# Side-chain replacements in a nanobody against a viral nucleoside triphosphate pyrophosphohydrolase

The target was a viral nucleoside triphosphate pyrophosphohydrolase.

Target sequence: MKNVNHRLQELSRRSDTSTEFAFLKAVEEMGELAKAINQPYRCDEPDISEAADAIIALQDFIYKRLREFGHSEEEIANNYDSLVNSKANKWETYL

Starting nanobody, numbered sequentially along the chain: DVQLQASGGGSVQAGGSLRLSCVASQNLFDFYALGWYRQVPGSQRERVALIDPLGTTYAGSVEGRFTISRDNAKNSIYLQMNNLKPEDSAVYYCRARNLGEYWGQGTQVTVSS

Folding the sequences together gives this model.
Amino acid sequence: MKNVNHRLQELSRRSDTSTEFAFLKAVEEMGELAKAINQPYRCDEPDISEAADAIIALQDFIYKRLREFGHSEEEIANNYDSLVNSKANKWETYL
Amino acid sequence: DVQLQASGGGSVQAGGSLRLSCVASQNLFDFYALGWYRQVPGSQRERVALIDPLGTTYAGSVEGRFTISRDNAKNSIYLQMNNLKPEDSAVYYCRARNLGEYWGQGTQVTVSS
């Protein structure tokens, strides 16, 4: 019950916003992140907080796109983990 | 506008085989998800098989008996159905997905005991 990914997947499922909105929200949060890095005294939130918002928005995008493909929620959880782990494995090869 | 034409349905005895085809009016590379769905009267459509960038996915009830495939040169999607059972009787629809969602006309599959 403390699985953050499961919680985010459930929130994504309950959200009625579009896949494209999740993408646009991620872009907005990346802009806020850039501002927080460049102009921290002008921002209400630190850069790590804006980074977390961007991560959540991109994760919502992935969940929503996989639903559009036609996956069940159980498949989405497994597919998300496999996708991210695949990228982590690629990163490991360049260390 | 995208057109999908499904064919290959018919009547077979239990244990038999059928192959469904679906021809798209444009290149299959234009879509990021292709699939087959089925529906019995009074029920929602259920996903039978899916092809997407992650691979293929099947409903548990058809696992090991049905195979989805594609032939990009012919803009065609197939569903090979083996060891058919009476509960496989339904109208089968092909689906293509990109930013839009497109459905073929149904093709009836009837499996008798």
């Amino acid at each position: 019950m403390k699985n953050v990914n499961h919680r985010l997947q459930e929130l994504s499922r309950r959200s009625d916003t579009s896949t494209e909105f999740a993408f646009l929200k991620a872009v907005e949060e990346m802009g806020e992140l850039a501002k927080a890095i460049n102009q921290p005294y002008r921002c209400d939130e630190p850069d790590i907080s804006e980074a977390a918002d961007a991560i959540i928005a991109l994760q919502d995008f992935i969940y929503k796109r996989l639903r559009e493909f036609g996956h069940s929620e159980e498949e989405i959880a497994n597919n998300y983990d496999s996708l991210v782990n695949s990228k982590a494995n690629k990163w490991e090869t360049y260390l | 506008d995208v057109q999908l034409q499904a064919s290959g349905g018919g009547s077979v005895q239990a244990g038999g085989s059928l192959r469904l085809s679906c021809v798209a009016s444009q290149n299959l590379f234009d879509f990021y998800a292709l699939g087959w769905y089925r529906q019995v009267p009074g029920s929602q459509r259920e996903r039978v098989a899916l092809i997407d960038p992650l691979g293929t996915t099947y409903a548990g009830s058809v696992e090991g008996r049905f195979t989805i495939s594609r032939d990009n040169a012919k803009n065609s999607i197939y569903l090979q159905m083996n060891n058919l059972k009476p509960e496989d009787s339904a109208v089968y629809y092909c689906r293509a997905r990109n930013l839009g969602e497109y459905w073929g006309q149904g093709t009836q599959v009837t499996v008798s005991s």

All structures and binding changes described here were computed, and none was measured in the lab.

## L50Q

Following L50Q, the complex showed severely impaired predicted binding relative to the starting design, which served as the reference. Leu50, in the binder's CDR2, had rested against target Phe69, Gly70 and His71, where a helix runs into a loop. With glutamine, the model could not place the binder reliably. A polar amide was probably a poor substitute for a hydrocarbon against this patch.

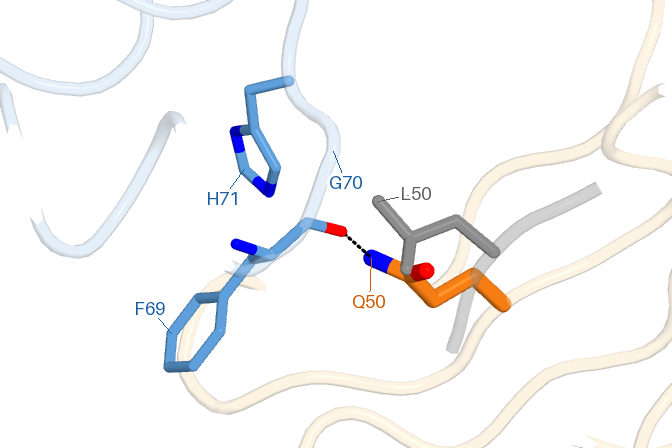
L50Q beside target Phe69, Gly70 and His71, with the old side chain in gray, the new one in orange and target residues in blue. Throughout, dashed lines are the polar contacts of just the one model drawn; the description keeps to bonds found in a majority of the models.

## A33W and R97A

The model estimated that A33W with R97A greatly diminished binding. In the reference, CDR1 residue Ala33 touched target Phe69, while CDR3 residue Arg97 lay against target Glu68 and formed a salt bridge with it. The variant had no dependable binding mode. Crowding by the indole or loss of the long, charged side chain could each have been responsible.

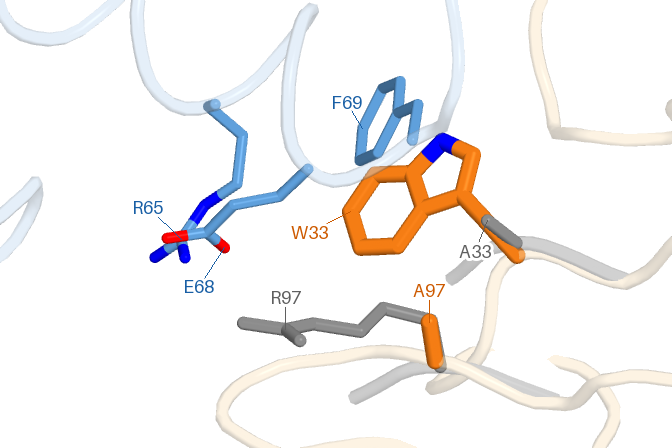
A33W and R97A, laid onto the earlier design's pose, with target Arg65, Glu68 and Phe69.

## D52S

For the D52S variant, the predicted strength of binding shrank. Asp52 in CDR2 had contacted target Phe69 and hydrogen-bonded to target His71. Serine kept both interactions and added packing against His71. The binder's Leu54 also reached target Leu66 and His71, and its Thr57 reached His71. These extra contacts did not explain the decline, and Asp52 stayed.

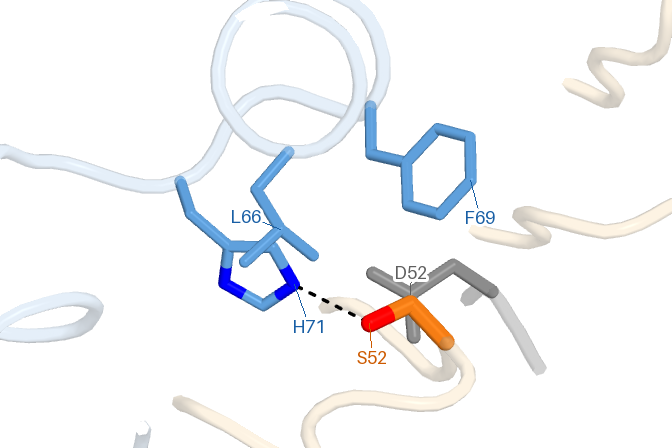
D52S with target Leu66, Phe69 and His71.

## L50F and L99I

Predicted affinity was badly compromised by L50F with L99I, and no trustworthy pose emerged. The binder's Leu50 had covered target residues 69 to 71, whereas Leu99 in CDR3 only grazed target Glu20. That made position 50 the likelier culprit, although the pair was not separated. Given the glutamine result as well, the site may have needed leucine's shape in addition to its nonpolar character.

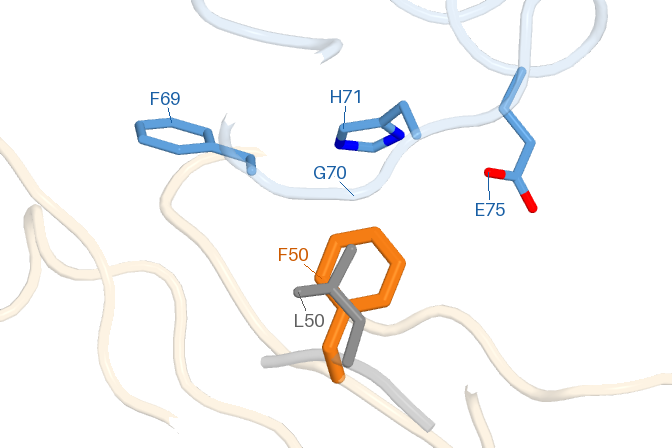
L50F with target Phe69, Gly70, His71 and Glu75.

## L54I

Introduced into the binder, L54I gave a much lower predicted affinity. Leu54 in CDR2 had leaned on Asn79 in a target helix, and the isoleucine variant could not be docked with confidence. The two side chains are isomers, so hydrophobicity was hardly at issue. More plausibly, branching next to the backbone disturbed either the loop or its fit against the helix.

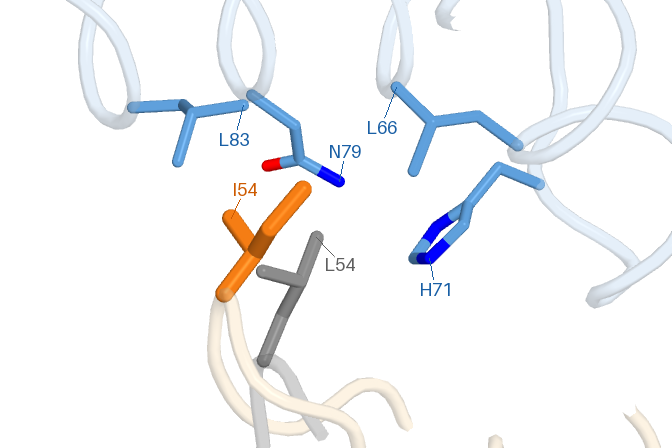
L54I with target Leu66, His71, Asn79 and Leu83.

## R95K

Under R95K, the modelled interface became far weaker. Arg95 in CDR3 had donated hydrogen bonds to the backbone of target Glu68 and Phe69, at the end of a helix where carbonyl groups tend to be exposed. Lysine preserved the charge, yet left the pose uncertain. I inferred that the guanidinium group, which can span neighboring carbonyls, mattered beyond its positive charge.

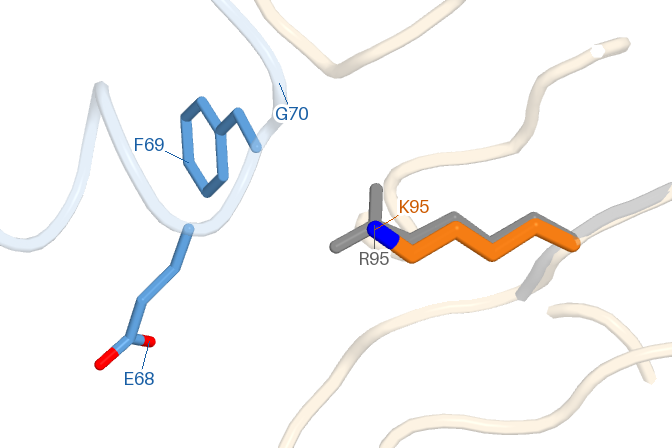
R95K, laid onto the earlier design's pose, with target Glu68, Phe69 and Gly70.

## Y32F

Following Y32F, the complex showed impaired predicted binding. Tyr32 in CDR1 had hydrogen-bonded to target Arg65 and Glu68 and packed against Arg65 and Phe69. Phenylalanine held no persistent contact with the target, suggesting that the hydroxyl had helped seat the ring. Elsewhere, the binder's Leu50 lost touch with target Gly70, while its Leu54 picked up target Leu66.

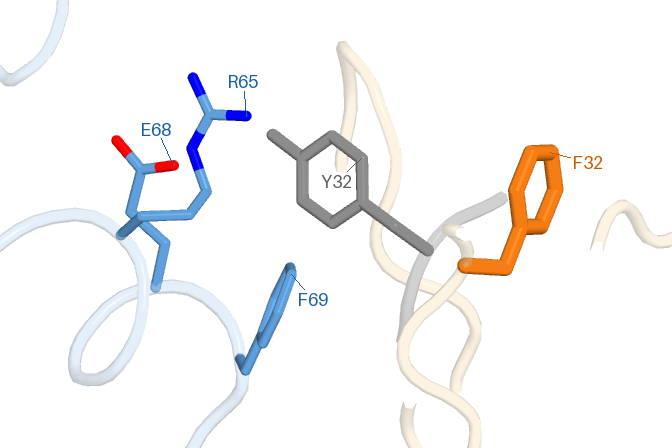
Y32F with target Arg65, Glu68 and Phe69.

## P53I

The model estimated that P53I boosted binding, and this variant became the reference. Pro53 in CDR2 had lain against target Phe69, but isoleucine found no consistent partner. The new contact appeared further along the binder, between Thr57 and target His71. The benefit may therefore have been indirect, with removal of the proline ring letting CDR2 settle differently.

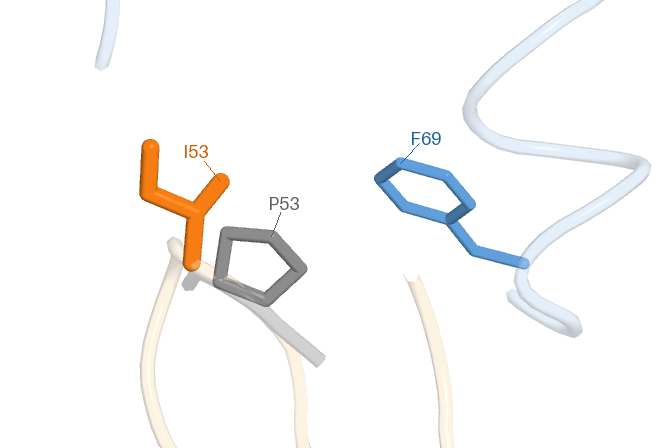
P53I with target Phe69.

## A33Y and R95Q

For the variant combining A33Y and R95Q on the new reference, predicted binding strength fell sharply, and the binder had no reliable placement. Tyrosine put a large ring where the binder's Ala33 had met target Phe69. Glutamine offered a shorter, neutral donor where Arg95 had bound the backbone of target Glu68 and Phe69. Either change could have accounted for the loss.

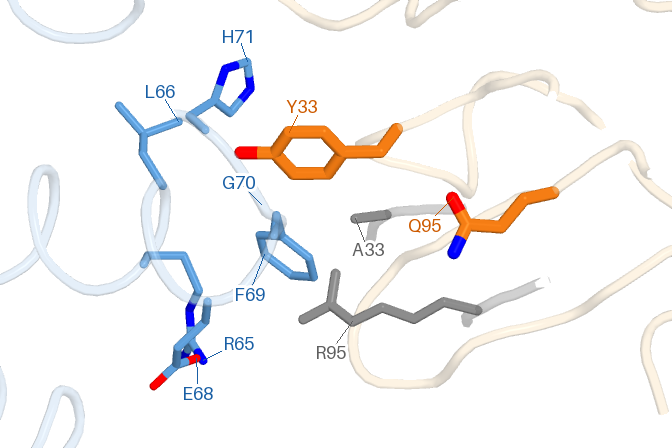
A33Y and R95Q with target Arg65, Leu66, Glu68, Phe69, Gly70 and His71.

## L28V and Y32Q

Predicted affinity was essentially unaltered by L28V with Y32Q, so neither was kept. Position 28 in CDR1 made no lasting target contact as leucine or valine. In the Ile53 reference, the binder's Tyr32 only packed against target Phe69, without its earlier hydrogen bonds, and glutamine reproduced that contact.

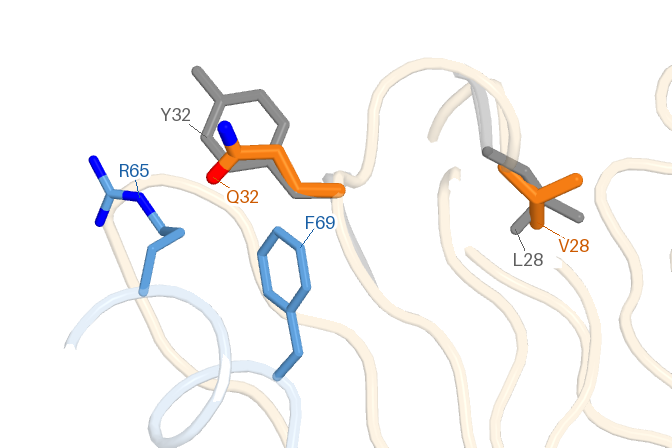
Y32Q and L28V with target Arg65 and Phe69.

## Y32Q

Introduced alone, Y32Q gave a predicted affinity that was roughly conserved, and the reference stood. The binder's Gln32 again took over the contact with target Phe69, so an aromatic ring appeared dispensable here. Tyrosine and glutamine both carry a polar tip that phenylalanine lacks, which might explain the earlier loss, though phenylalanine had been tested with Pro53 still in place.

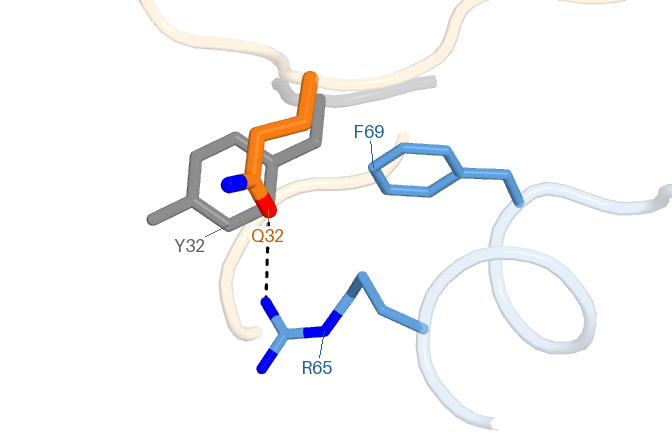
Y32Q with target Arg65 and Phe69.

## T57A and R95Y

Under T57A with R95Y, the modelled interface became much weaker and lost its well-defined pose. Thr57 in CDR2 had contacted target His71 and Glu75, which alanine would reach less easily. Tyrosine was unlikely to reproduce the hydrogen bonds from the binder's Arg95 to the backbone of target Glu68 and Phe69. Since even lysine had been poorly tolerated there, the result said little about Thr57.

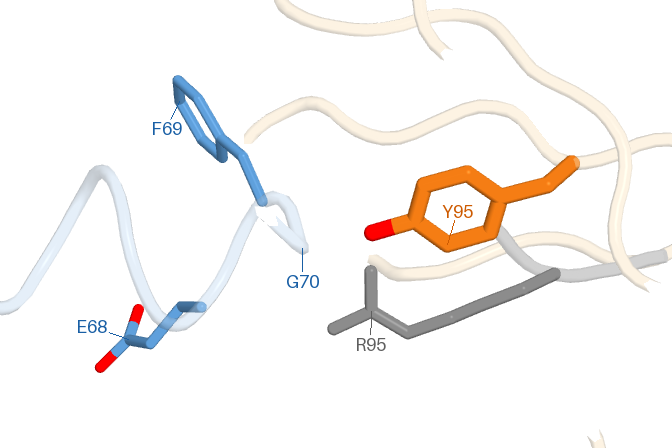
R95Y with target Glu68, Phe69 and Gly70.

## L28V and D52S

Following L28V with D52S, the complex showed about the same predicted binding, and the pair was not retained. The binder's Val28 had no stable partner on the target. Ser52 kept the hydrogen bond to target His71 and packed against it, but gave up aspartate's contact with target Phe69. Binder residues Ile53 and Leu54 gained target Leu83 and Leu66, respectively, so gains and losses may have balanced.

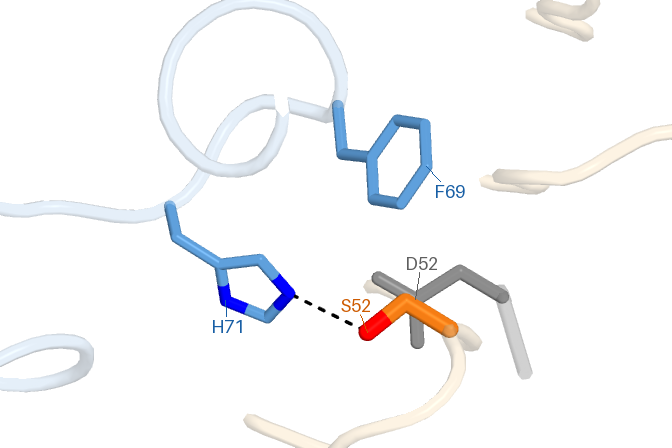
D52S with target Phe69 and His71.

## A33G and R95S

The model estimated that A33G with R95S drastically diminished binding, and it settled on no convincing complex. Glycine removed the binder methyl group that had touched target Phe69. Serine was probably too short to bridge the backbone of target Glu68 and Phe69 as Arg95 had. Because position 95 changed too, the cost of trimming Ala33 remained unknown.

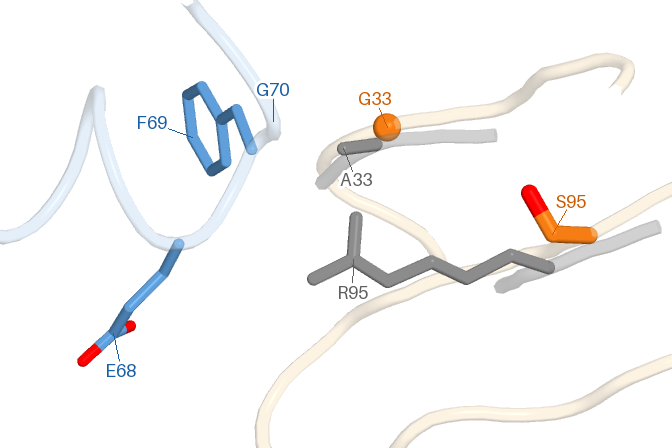
R95S and A33G with target Glu68, Phe69 and Gly70.

## Y32Q and D52S

For the variant combining Y32Q and D52S, the predicted strength of binding grew, and both replacements entered the reference. The binder's Gln32 maintained contact with target Phe69. Ser52 retained aspartate's packing on Phe69 and its hydrogen bond to target His71, and also lay against that histidine. Binder Ile53 and Leu54 again reached target Leu83 and Leu66.

Y32Q had been neutral alone, and D52S had been unfavorable in the starting design and neutral alongside L28V. The gain thus seemed to depend on the combination. A smaller residue at 52 may have let CDR2 approach the target leucines, but the contacts did not show why Gln32 made that worthwhile.

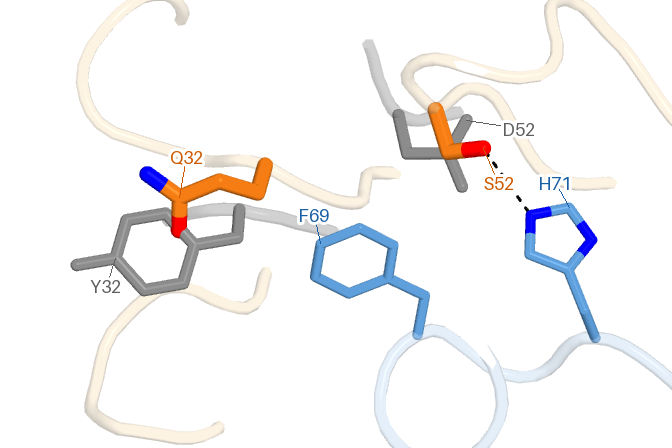
D52S and Y32Q with target Phe69 and His71.

## L54T and R97G

Predicted affinity was heavily compromised by L54T with R97G, which left the binding mode unresolved. By now the binder's Leu54 nestled among target Leu66, His71, Asn79 and Leu83. Threonine is shorter, more polar and, like isoleucine, branched next to the backbone. Glycine meanwhile removed the side chain through which binder Arg97 had packed and paired with target Glu68. Both changes plausibly contributed.

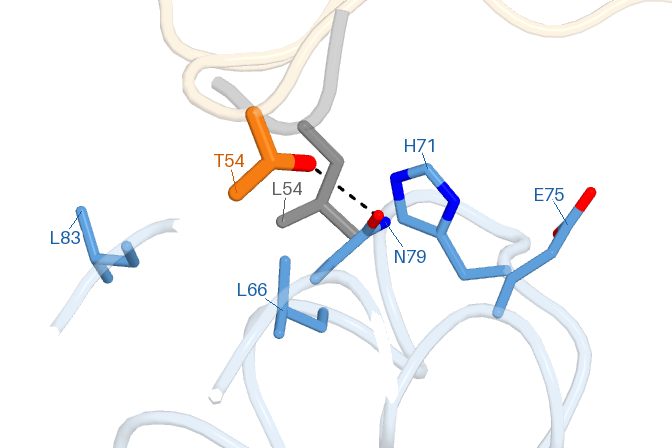
L54T with target Leu66, His71, Glu75, Asn79 and Leu83.

## L54P

Introduced into the binder, L54P gave a far poorer predicted affinity, with no credible pose. Proline probably lacked the reach to fill the space among target Leu66, His71, Asn79 and Leu83, and it would also have constrained the CDR2 backbone. Together with isoleucine and threonine, it pointed to a need for leucine's particular shape.

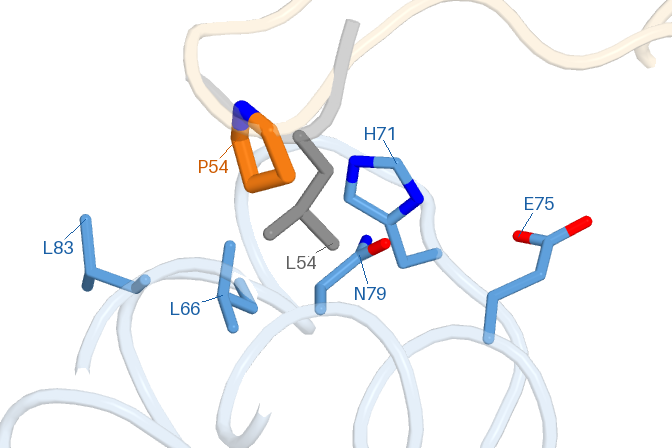
L54P with target Leu66, His71, Glu75, Asn79 and Leu83.

## I53L

Under I53L, the modelled interface became weaker, so isoleucine stayed. The binder's Ile53 had packed against target Leu83. Leucine contacted target Phe69 instead, as the original proline had, and the neighboring Ser52 lost its own contact with that ring. Position 53 apparently served better when it left Phe69 to other residues.

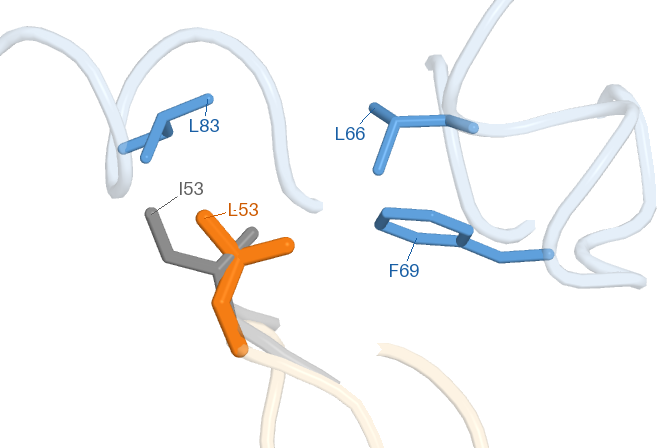
I53L with target Leu66, Phe69 and Leu83.

## R97F and L99G

Following R97F with L99G, the complex showed improved predicted binding, and both replacements were kept. The binder's Arg97 had engaged only target Glu68, through packing and a salt bridge. Phe97 gave up the charge pair but spread across target Arg65, Glu68 and Phe69. At binder position 99, leucine had made no regular contact, and glycine just brushed Arg65.

Broader packing may have outweighed an exposed salt bridge. That would also fit the losses with alanine and glycine at 97, which offered neither, although those variants carried other replacements. Gly99 could have helped by loosening CDR3, so the credit belonged to the pair.

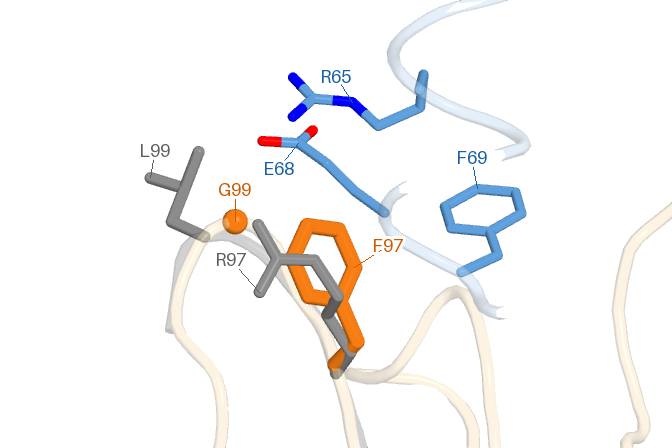
R97F and L99G with target Arg65, Glu68 and Phe69.

## The resulting design

The best design overall carried Y32Q, D52S, P53I, R97F and L99G. It was predicted to bind far better than the starting nanobody, with moderate confidence in the modelled interface.

Final sequence: DVQLQASGGGSVQAGGSLRLSCVASQNLFDFQALGWYRQVPGSQRERVALISILGTTYAGSVEGRFTISRDNAKNSIYLQMNNLKPEDSAVYYCRAFNGGEYWGQGTQVTVSS

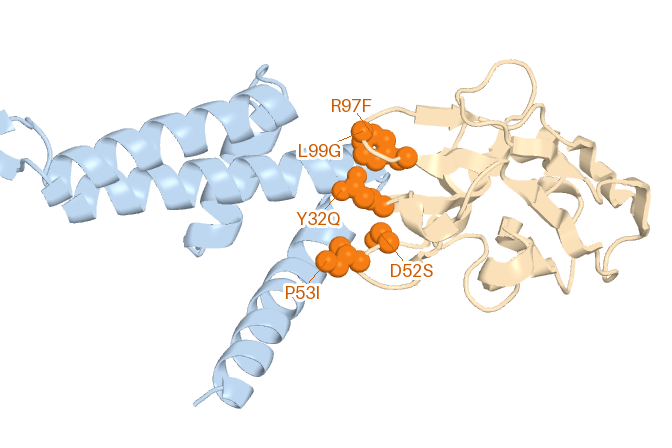
The whole final complex, with the target in pale blue, the binder in pale orange and the side chains that differ from the start as orange spheres.

## What this target wants from a binder

The predictions favored a binder gathered around target Phe69 and the adjoining Gly70 and His71. Binder residues Gln32, Ala33, Leu50, Ser52 and Phe97 all packed against Phe69, while Arg95 hydrogen-bonded to the backbone of target Glu68 and Phe69. Framework Arg47 bound the backbone of target Gly70 and formed a salt bridge with target Glu75, but was never varied.

In CDR2, the predictions favored leucine at 50, leucine at 54 against target Leu66, His71 and Asn79, and isoleucine at 53 against target Leu83. Position 52 hydrogen-bonded to target His71 as either aspartate or serine, with serine paying off only alongside Gln32 and Ile53. Thr57 added packing on target His71 and Glu75. In the other loops, the preference was for a polar-tipped side chain at 32, arginine at 95, and phenylalanine at 97 paired with glycine at 99.

The predictions argued most strongly against replacing the binder's Arg95, Leu50 or Leu54, even with close relatives such as lysine for arginine or isoleucine for leucine. They also disfavored phenylalanine at 32 and leucine or proline at 53. Changing Ala33 or cutting position 97 down to a small residue looked risky, though both were tested only with other replacements.